Substitutions in a nanobody modelled against a DUF2380 protein

The target was a DUF2380 domain-containing protein from Methylocystis bryophila. The site in question lay mainly across its strands, with contributions from a loop and a helix, and mixed charged side chains with hydrophobic ones.

Target sequence: MEEQLRKACQCVALILALSTVAMRADALEPISITVLDFDYSDSSGEPQDQKAIHEARLGEFAERIRAALAGSGAYRVVAAACPATPCSAKAFAPEELFVIARRAGAKLMLFGGLHKMSTLVQWGRVELIDVDENRLLDDRHLTFRGDDEQAWRRAADYVSQKLIKQAEAKEPRQ

Starting nanobody (VHH) sequence: QVQLVESGGGLVQVGGSLRLSCVVSGSINDGNFMGWYRQAPGKRREMVADILLYDFPLYAGSVKGRFTISRDNAKKTSYLQMNNVKPEDTGVYYCRLSLDDDYWGQGTQVTVSS

Structure prediction before any mutation:
Amino acid sequence: MEEQLRKACQCVALILALSTVAMRADALEPISITVLDFDYSDSSGEPQDQKAIHEARLGEFAERIRAALAGSGAYRVVAAACPATPCSAKAFAPEELFVIARRAGAKLMLFGGLHKMSTLVQWGRVELIDVDENRLLDDRHLTFRGDDEQAWRRAADYVSQKLIKQAEAKEPRQ
Amino acid sequence: QVQLVESGGGLVQVGGSLRLSCVVSGSINDGNFMGWYRQAPGKRREMVADILLYDFPLYAGSVKGRFTISRDNAKKTSYLQMNNVKPEDTGVYYCRLSLDDDYWGQGTQVTVSS
Repeated sequence: MEEQLRKACQCVALILALSTVAMRADALEPISITVLDFDYSDSSGEPQDQKAIHEARLGEFAERIRAALAGSGAYRVVAAACPATPCSAKAFAPEELFVIARRAGAKLMLFGGLHKMSTLVQWGRVELIDVDENRLLDDRHLTFRGDDEQAWRRAADYVSQKLIKQAEAKEPRQ
Repeated sequence: QVQLVESGGGLVQVGGSLRLSCVVSGSINDGNFMGWYRQAPGKRREMVADILLYDFPLYAGSVKGRFTISRDNAKKTSYLQMNNVKPEDTGVYYCRLSLDDDYWGQGTQVTVSS
């Protein structure tokens, strides 16, 4: 008698736990996104060769955005399987990028570029595209001061925060 | 001050072609994005084509493969080449220029007749 009651209680608790998890999982479905590599140009006129430093920072910029989106719970970041690096909008034809994004299972595709205008001023643009509907969802401009790691990190955080806010606000993306 | 003037609209037969032009008065640069939008009677304005960063073209699914967007920065002009037009392409076509804000033209009527 007691053994049957204990088994019944354990079964009820397992059923309730499974039901609770299932209900919450439906409410938190993340949106799949692929974050492409970014492009960079430098017209500052500075005499020093900064290419390697900027390439490293550009990689860290992209990775910081990917990490922030994945950690938010609003997005599922999926990797783009490109035949070459950088996997960017300047390096590949649009048709190729759409194929790559669809193969990765991405609903959204993010790409962009940064430009060093002067010693301290940088300009950037980031595009968010619905892959299946071929539709521009967000066109984000940014300008930031500083050509150091912290300035680039703040720029990445700005982009990430705007994307997370957009997903949480459920803005029309269709 | 920036102004956009569309031209090239009119009557076209189903399956035919038409080329729209949009001339911008004022300064534009590589950071300016150009696009074409349309509004059918009783419907909201919808994107047809945009030119994004690095001249990356984006097309609505309904026009992909039939329409081509391009620009000539020296002439401050955006073009929409419309091929193999269908009745559902009928509407007023608006040019868009993105600077700090979006700028719109007055629109040009395209009517596709059978």

All structures and binding effects described here were predicted by computation, and none was measured. Residues are numbered sequentially along each chain, not by an antibody scheme. Every substitution was made in the nanobody, each time on the best design so far, called the baseline.

1. The first design put Leu52Ala and Tyr54Gly into CDR2. The starting nanobody could not be placed reliably on the target, so neither old residue had assignable contacts. The pair underperformed in silico and was dropped. The variant could not be placed either, leaving no structural explanation.

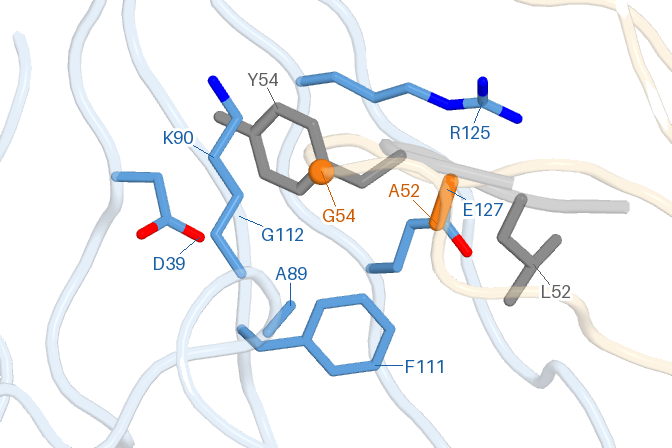
Tyr54Gly and Leu52Ala, with old side chains gray, new ones orange, and target residues, including Asp39, Lys90 and Glu127, blue. Each close-up shows one of several predicted models, with close polar atoms joined by dashes; the text counts only contacts that most of the models share.

2. Leu53Ile in CDR2 and Leu99Gln in CDR3 replaced two leucines whose contacts were likewise undefined. The modelled interaction got stronger, and this became the baseline. Ile53 lay against target Phe111, Gly112, Arg125 and Glu127, while Gln99 only grazed target Trp123, Arg125 and His141. The branched isoleucine may have suited the strand surface, although neither substitution was tested alone.

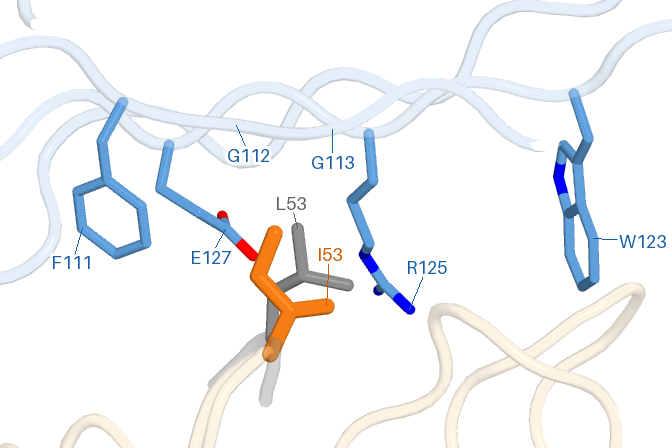
Leu53Ile with target Phe111, Gly112, Arg125 and Glu127.

3. Phe33Val removed a CDR1 ring that rested on target Arg125 and Asp139. It outperformed the baseline by a wide margin in silico and was kept. Valine retained both partners. Elsewhere, binder Leu58 reached target Phe98 and the binder Tyr59 backbone hydrogen-bonded to target Asn134, while binder Asp30 and Phe56 left target His115 and Met109, respectively. The smaller side chain probably let the nanobody settle differently.

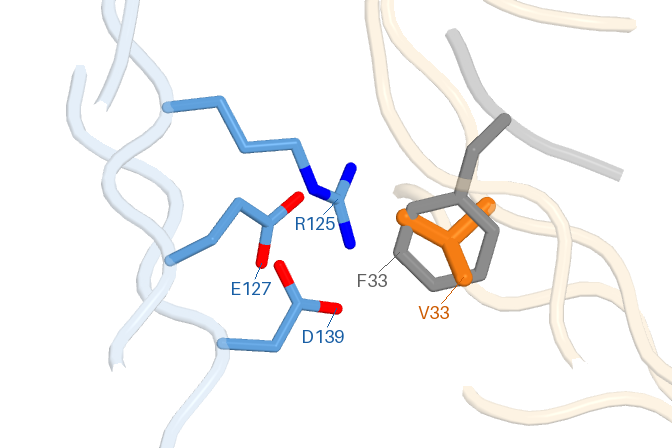
Phe33Val with target Arg125, Glu127 and Asp139.

4. Val33Phe restored the ring beside target Arg125 and Asp139, and Asp50Ser changed a residue that brushed target Leu136. The modelled interaction was essentially unchanged, so the baseline stood. Phe33 now met target Leu136 and Asp139, and Ser50 had no lasting contact. Serine may have offset the ring's cost, suggesting that the effect of bulk at 33 depended on its surroundings.

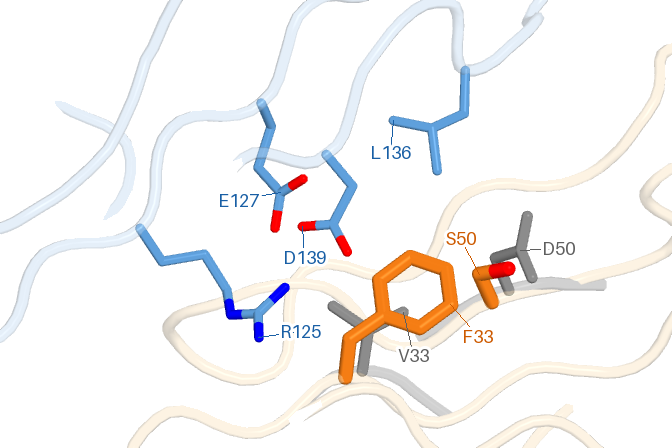
Val33Phe and Asp50Ser with target Arg125, Leu136 and Asp139.

5. Leu52Phe enlarged a residue lying on target Glu127 and Leu136, and Pro57Val replaced one lying on target Pro94. Together they were expected to hurt badly and were discarded. No reliable binding geometry remained. Crowding by the ring or loss of proline's rigidity could have been responsible.

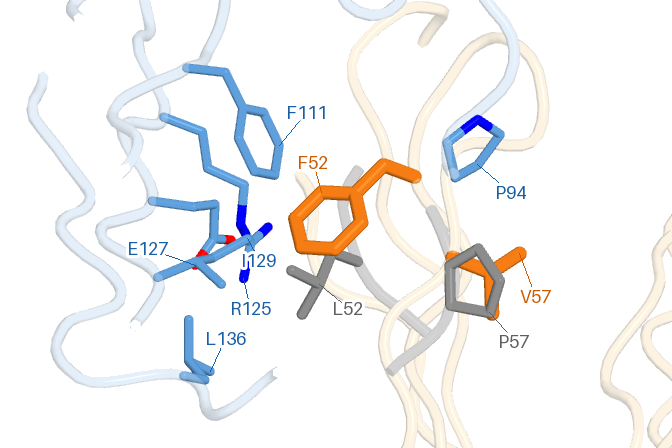
Leu52Phe and Pro57Val with target Pro94, Glu127 and Leu136.

6. Phe56Val shortened a CDR2 side chain nestled among target Pro94, Phe98 and Phe111. The modelled interaction became much weaker, and phenylalanine stayed. Valine reached only Phe111, so the ring's value probably lay in bridging the hydrophobic surfaces of helix and strand.

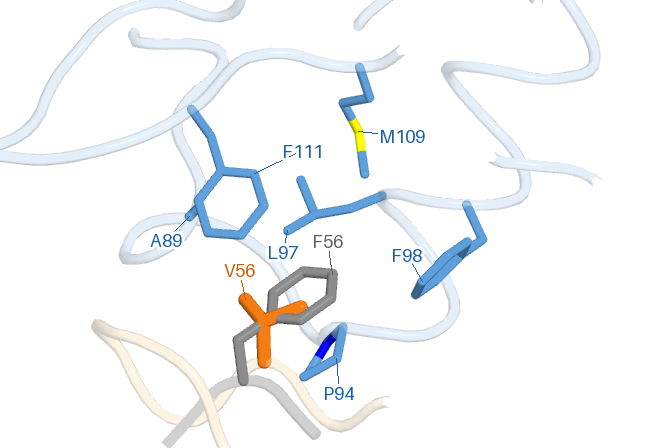
Phe56Val with target Pro94, Phe98 and Phe111.

7. Phe56Tyr added a hydroxyl to that ring, and Gly31Ser changed a CDR1 residue with a backbone hydrogen bond to target Arg125. This design underperformed severely in silico and was set aside. Ser31 hardly touched Arg125. Tyr56 packed extensively and hydrogen-bonded to target Asn134, but binder Tyr59 lost its bond to that residue and binder Leu58 left target Phe98. The hydroxyl may have displaced its neighbours, though serine could share the blame.

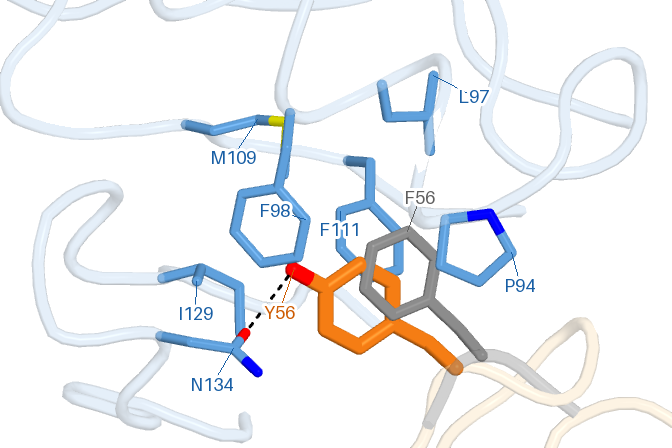
Phe56Tyr with target Phe98, Phe111 and Asn134.

8. Gly31Gln altered the same partner of target Arg125, while Tyr54Leu removed a ring lying against target Asp39, Ala89 and Lys90. The modelled interaction weakened sharply, and neither was kept. With no dependable placement of the nanobody, the cause was unclear; losing tyrosine's broad face was one candidate.

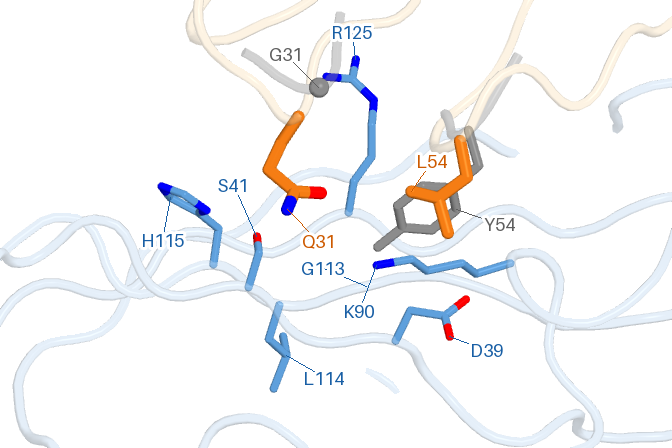
Tyr54Leu and Gly31Gln with target Asp39, Lys90 and Arg125.

9. Leu52Trp came with Ser98Ala in CDR3. The leucine had touched target Glu127 and Leu136, and the serine had hydrogen-bonded to target Arg125. In silico the pair underperformed greatly and was rejected. Trp52 hydrogen-bonded to Glu127, but the nanobody shifted, binder positions 31 and 98 lost their bonds to Arg125, and binder Asp50 approached target Glu127 and Asp139. Lost bonds and like-charge repulsion probably outweighed the indole's new contacts.

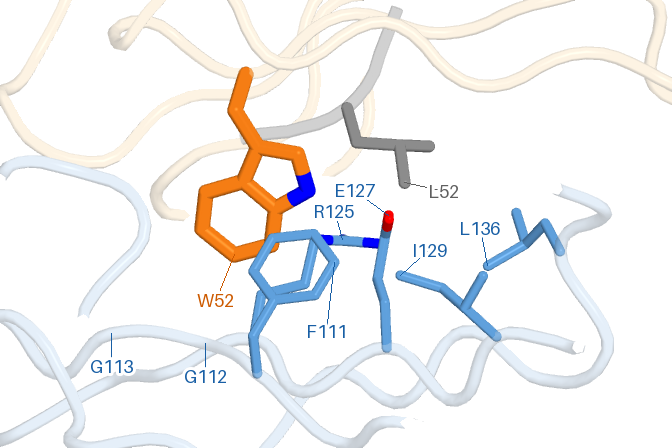
Leu52Trp with target Phe111, Gly112, Arg125 and Glu127.

10. Val33Thr placed a hydroxyl where valine met target Arg125 and Asp139, and Asp100Glu lengthened a CDR3 residue with no stable contact. The combination was expected to help and became the baseline. Thr33 hydrogen-bonded to Asp139, and Glu100 reached target His141. Threonine offered the carboxylate a donor at roughly valine's size, but glutamate's extra reach may also have contributed.

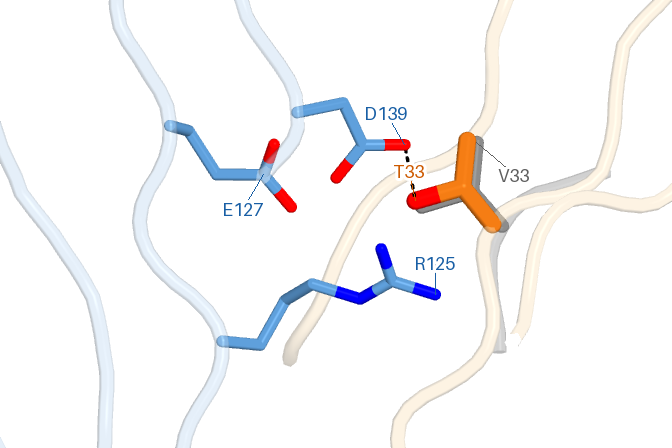
Val33Thr with target Arg125, Glu127 and Asp139.

11. Thr33Phe removed that donor to target Asp139, and Ile53Leu reshaped a side chain touching target Phe111, Trp123 and Arg125. A far weaker modelled interaction left the baseline in place. Phe33 packed against Asp139 and nearby residues without the hydrogen bond, and Leu53 touched only target Gly112. Either loss could have mattered.

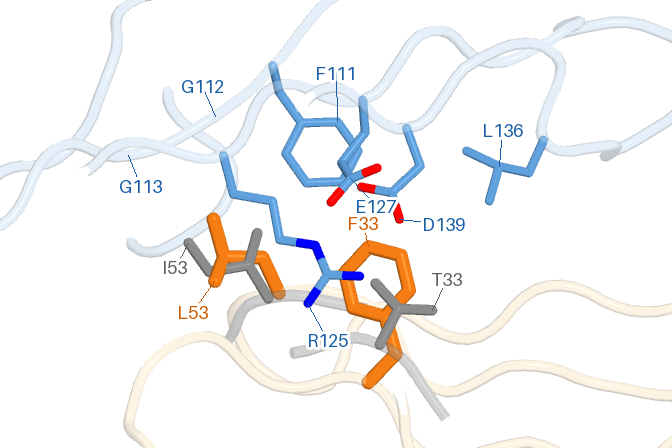
Ile53Leu and Thr33Phe with target Phe111, Gly112, Arg125 and Asp139.

12. Gly31Lys added a long, positive side chain at the backbone link to target Arg125. It was expected to make little difference and was not adopted. The bond survived and Lys31 lay on target Gly113 and Leu114, while binder Asn29 replaced Ile53 against target Trp123. Position 31 apparently had room to spare, which pointed toward Tyr54Leu as the problem in design 8.

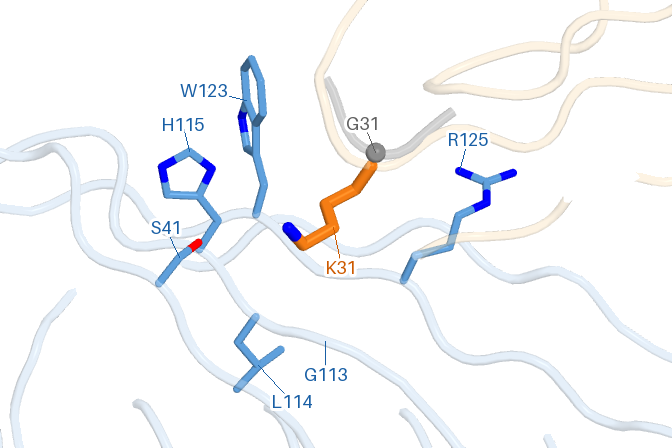
Gly31Lys with target Gly113, Leu114 and Arg125.

13. Tyr54Arg replaced the ring on target Asp39, Ala89, Lys90 and Gly113. The design underperformed heavily in silico, so tyrosine remained. No trustworthy arrangement of the complex emerged. Although arginine could in principle pair with Asp39, it may have been repelled by Lys90 or failed to reproduce the aromatic packing.

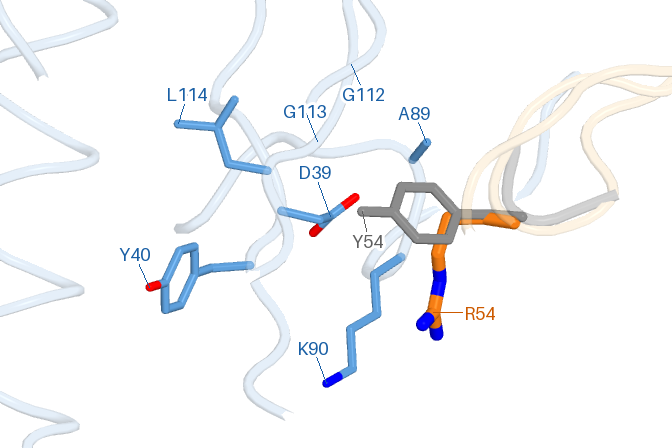
Tyr54Arg with target Asp39, Ala89, Lys90 and Gly113.

14. Asp30Lys reversed a charge beside target Trp123, and Leu52Met put a more flexible chain where leucine met target Glu127 and Leu136. These were expected to hurt considerably and were dropped. The nanobody's position became uncertain, so contacts offered no explanation, though every design that replaced Leu52 had fared worse.

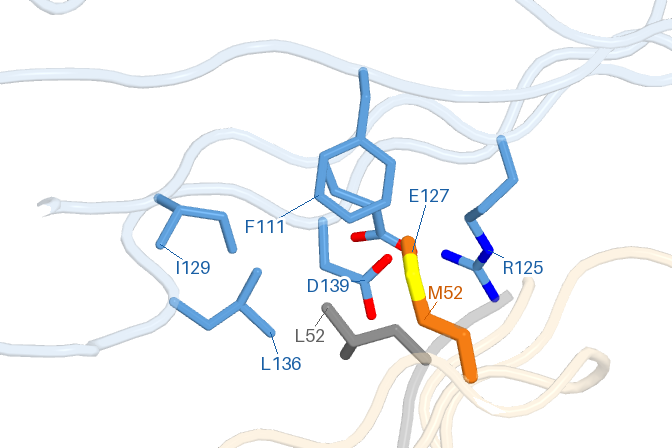
Leu52Met laid onto the earlier design's pose, with target Glu127, Ile129 and Leu136.

15. Gly31Asp introduced an acid at the backbone link to target Arg125, and Pro57Leu replaced the proline on target Pro94. This design outperformed the baseline in silico and was carried forward. Asp31 kept the bond and packed against target Trp123, while Leu57 only skimmed Pro94. Binder Ile53 gained a backbone hydrogen bond to target Glu127, and binder Tyr59 lost its bond to target Asn134. Negative charge near Arg125, a freer CDR2 backbone, or both may have helped.

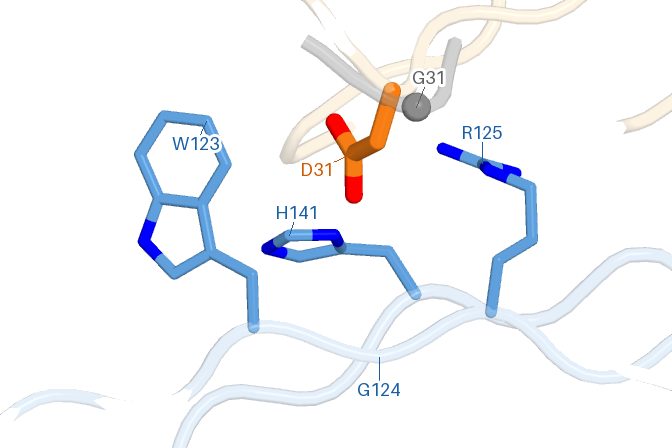
Gly31Asp with target Trp123, Arg125 and His141.

16. Asp31Tyr changed the residue against target Trp123 and Arg125, and Arg96Tyr replaced a CDR3 arginine salt-bridged to target Asp139. The modelled interaction got weaker, and both were discarded. Tyr31 kept the backbone bond and added hydrogen bonds to target Ser41 and His115, but Tyr96 scarcely reached Asp139. Losing the salt bridge was a plausible cause, though it was not isolated.

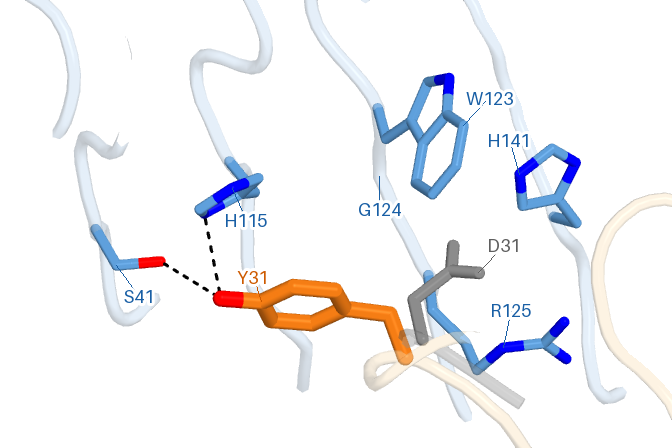
Asp31Tyr with target Ser41, His115, Trp123 and Arg125.

Design 15 was the best overall. Carrying Gly31Asp, Phe33Thr, Leu53Ile, Pro57Leu, Leu99Gln and Asp100Glu, it far outperformed the starting nanobody in silico, and its interface was predicted with confidence.

Final sequence: QVQLVESGGGLVQVGGSLRLSCVVSGSINDDNTMGWYRQAPGKRREMVADILIYDFLLYAGSVKGRFTISRDNAKKTSYLQMNNVKPEDTGVYYCRLSQEDDYWGQGTQVTVSS

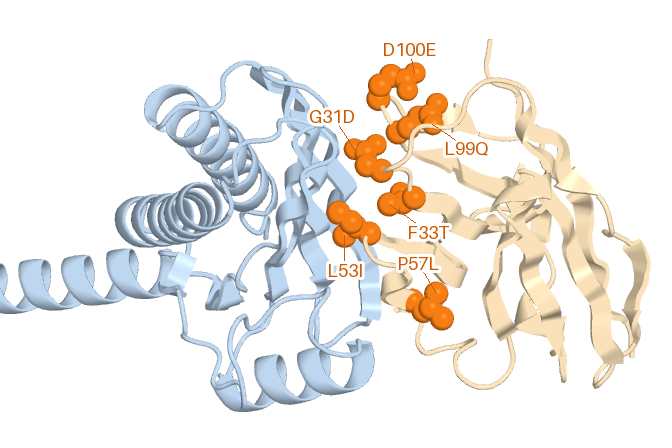
The final complex, with the target pale blue, the nanobody pale orange, and side chains that differ from the start as orange spheres.

The predictions favored a largely hydrophobic CDR2 with closely fitted shapes. Binder Phe56 and Leu58 covered the patch around target Phe98 and Ile129, binder Leu52 and Ile53 lay on the strands around target Glu127, and binder Tyr54 faced target Asp39, Ala89 and Lys90. Single substitutions gave the clearest support for keeping tyrosine at 54 and phenylalanine at 56.

Around target Arg125 and Asp139, they favored polar partners. In the binder, that meant a compact hydrogen-bond donor at 33 and an arginine at 96 for Asp139, and a serine at 98 plus backbone bonds at 31, 98 and 99 for Arg125. Position 31 tolerated either charge.

The models argued against shrinking Phe56 or putting arginine at 54. Less directly, through paired substitutions, they also argued against tyrosine at 56 or 96, any tested replacement of Leu52, and shifts that brought binder Asp50 near the target's acids. Phenylalanine at 33 was tolerated only alongside Ser50. A new hydrogen bond was generally not expected to help when the surrounding contacts were lost with it.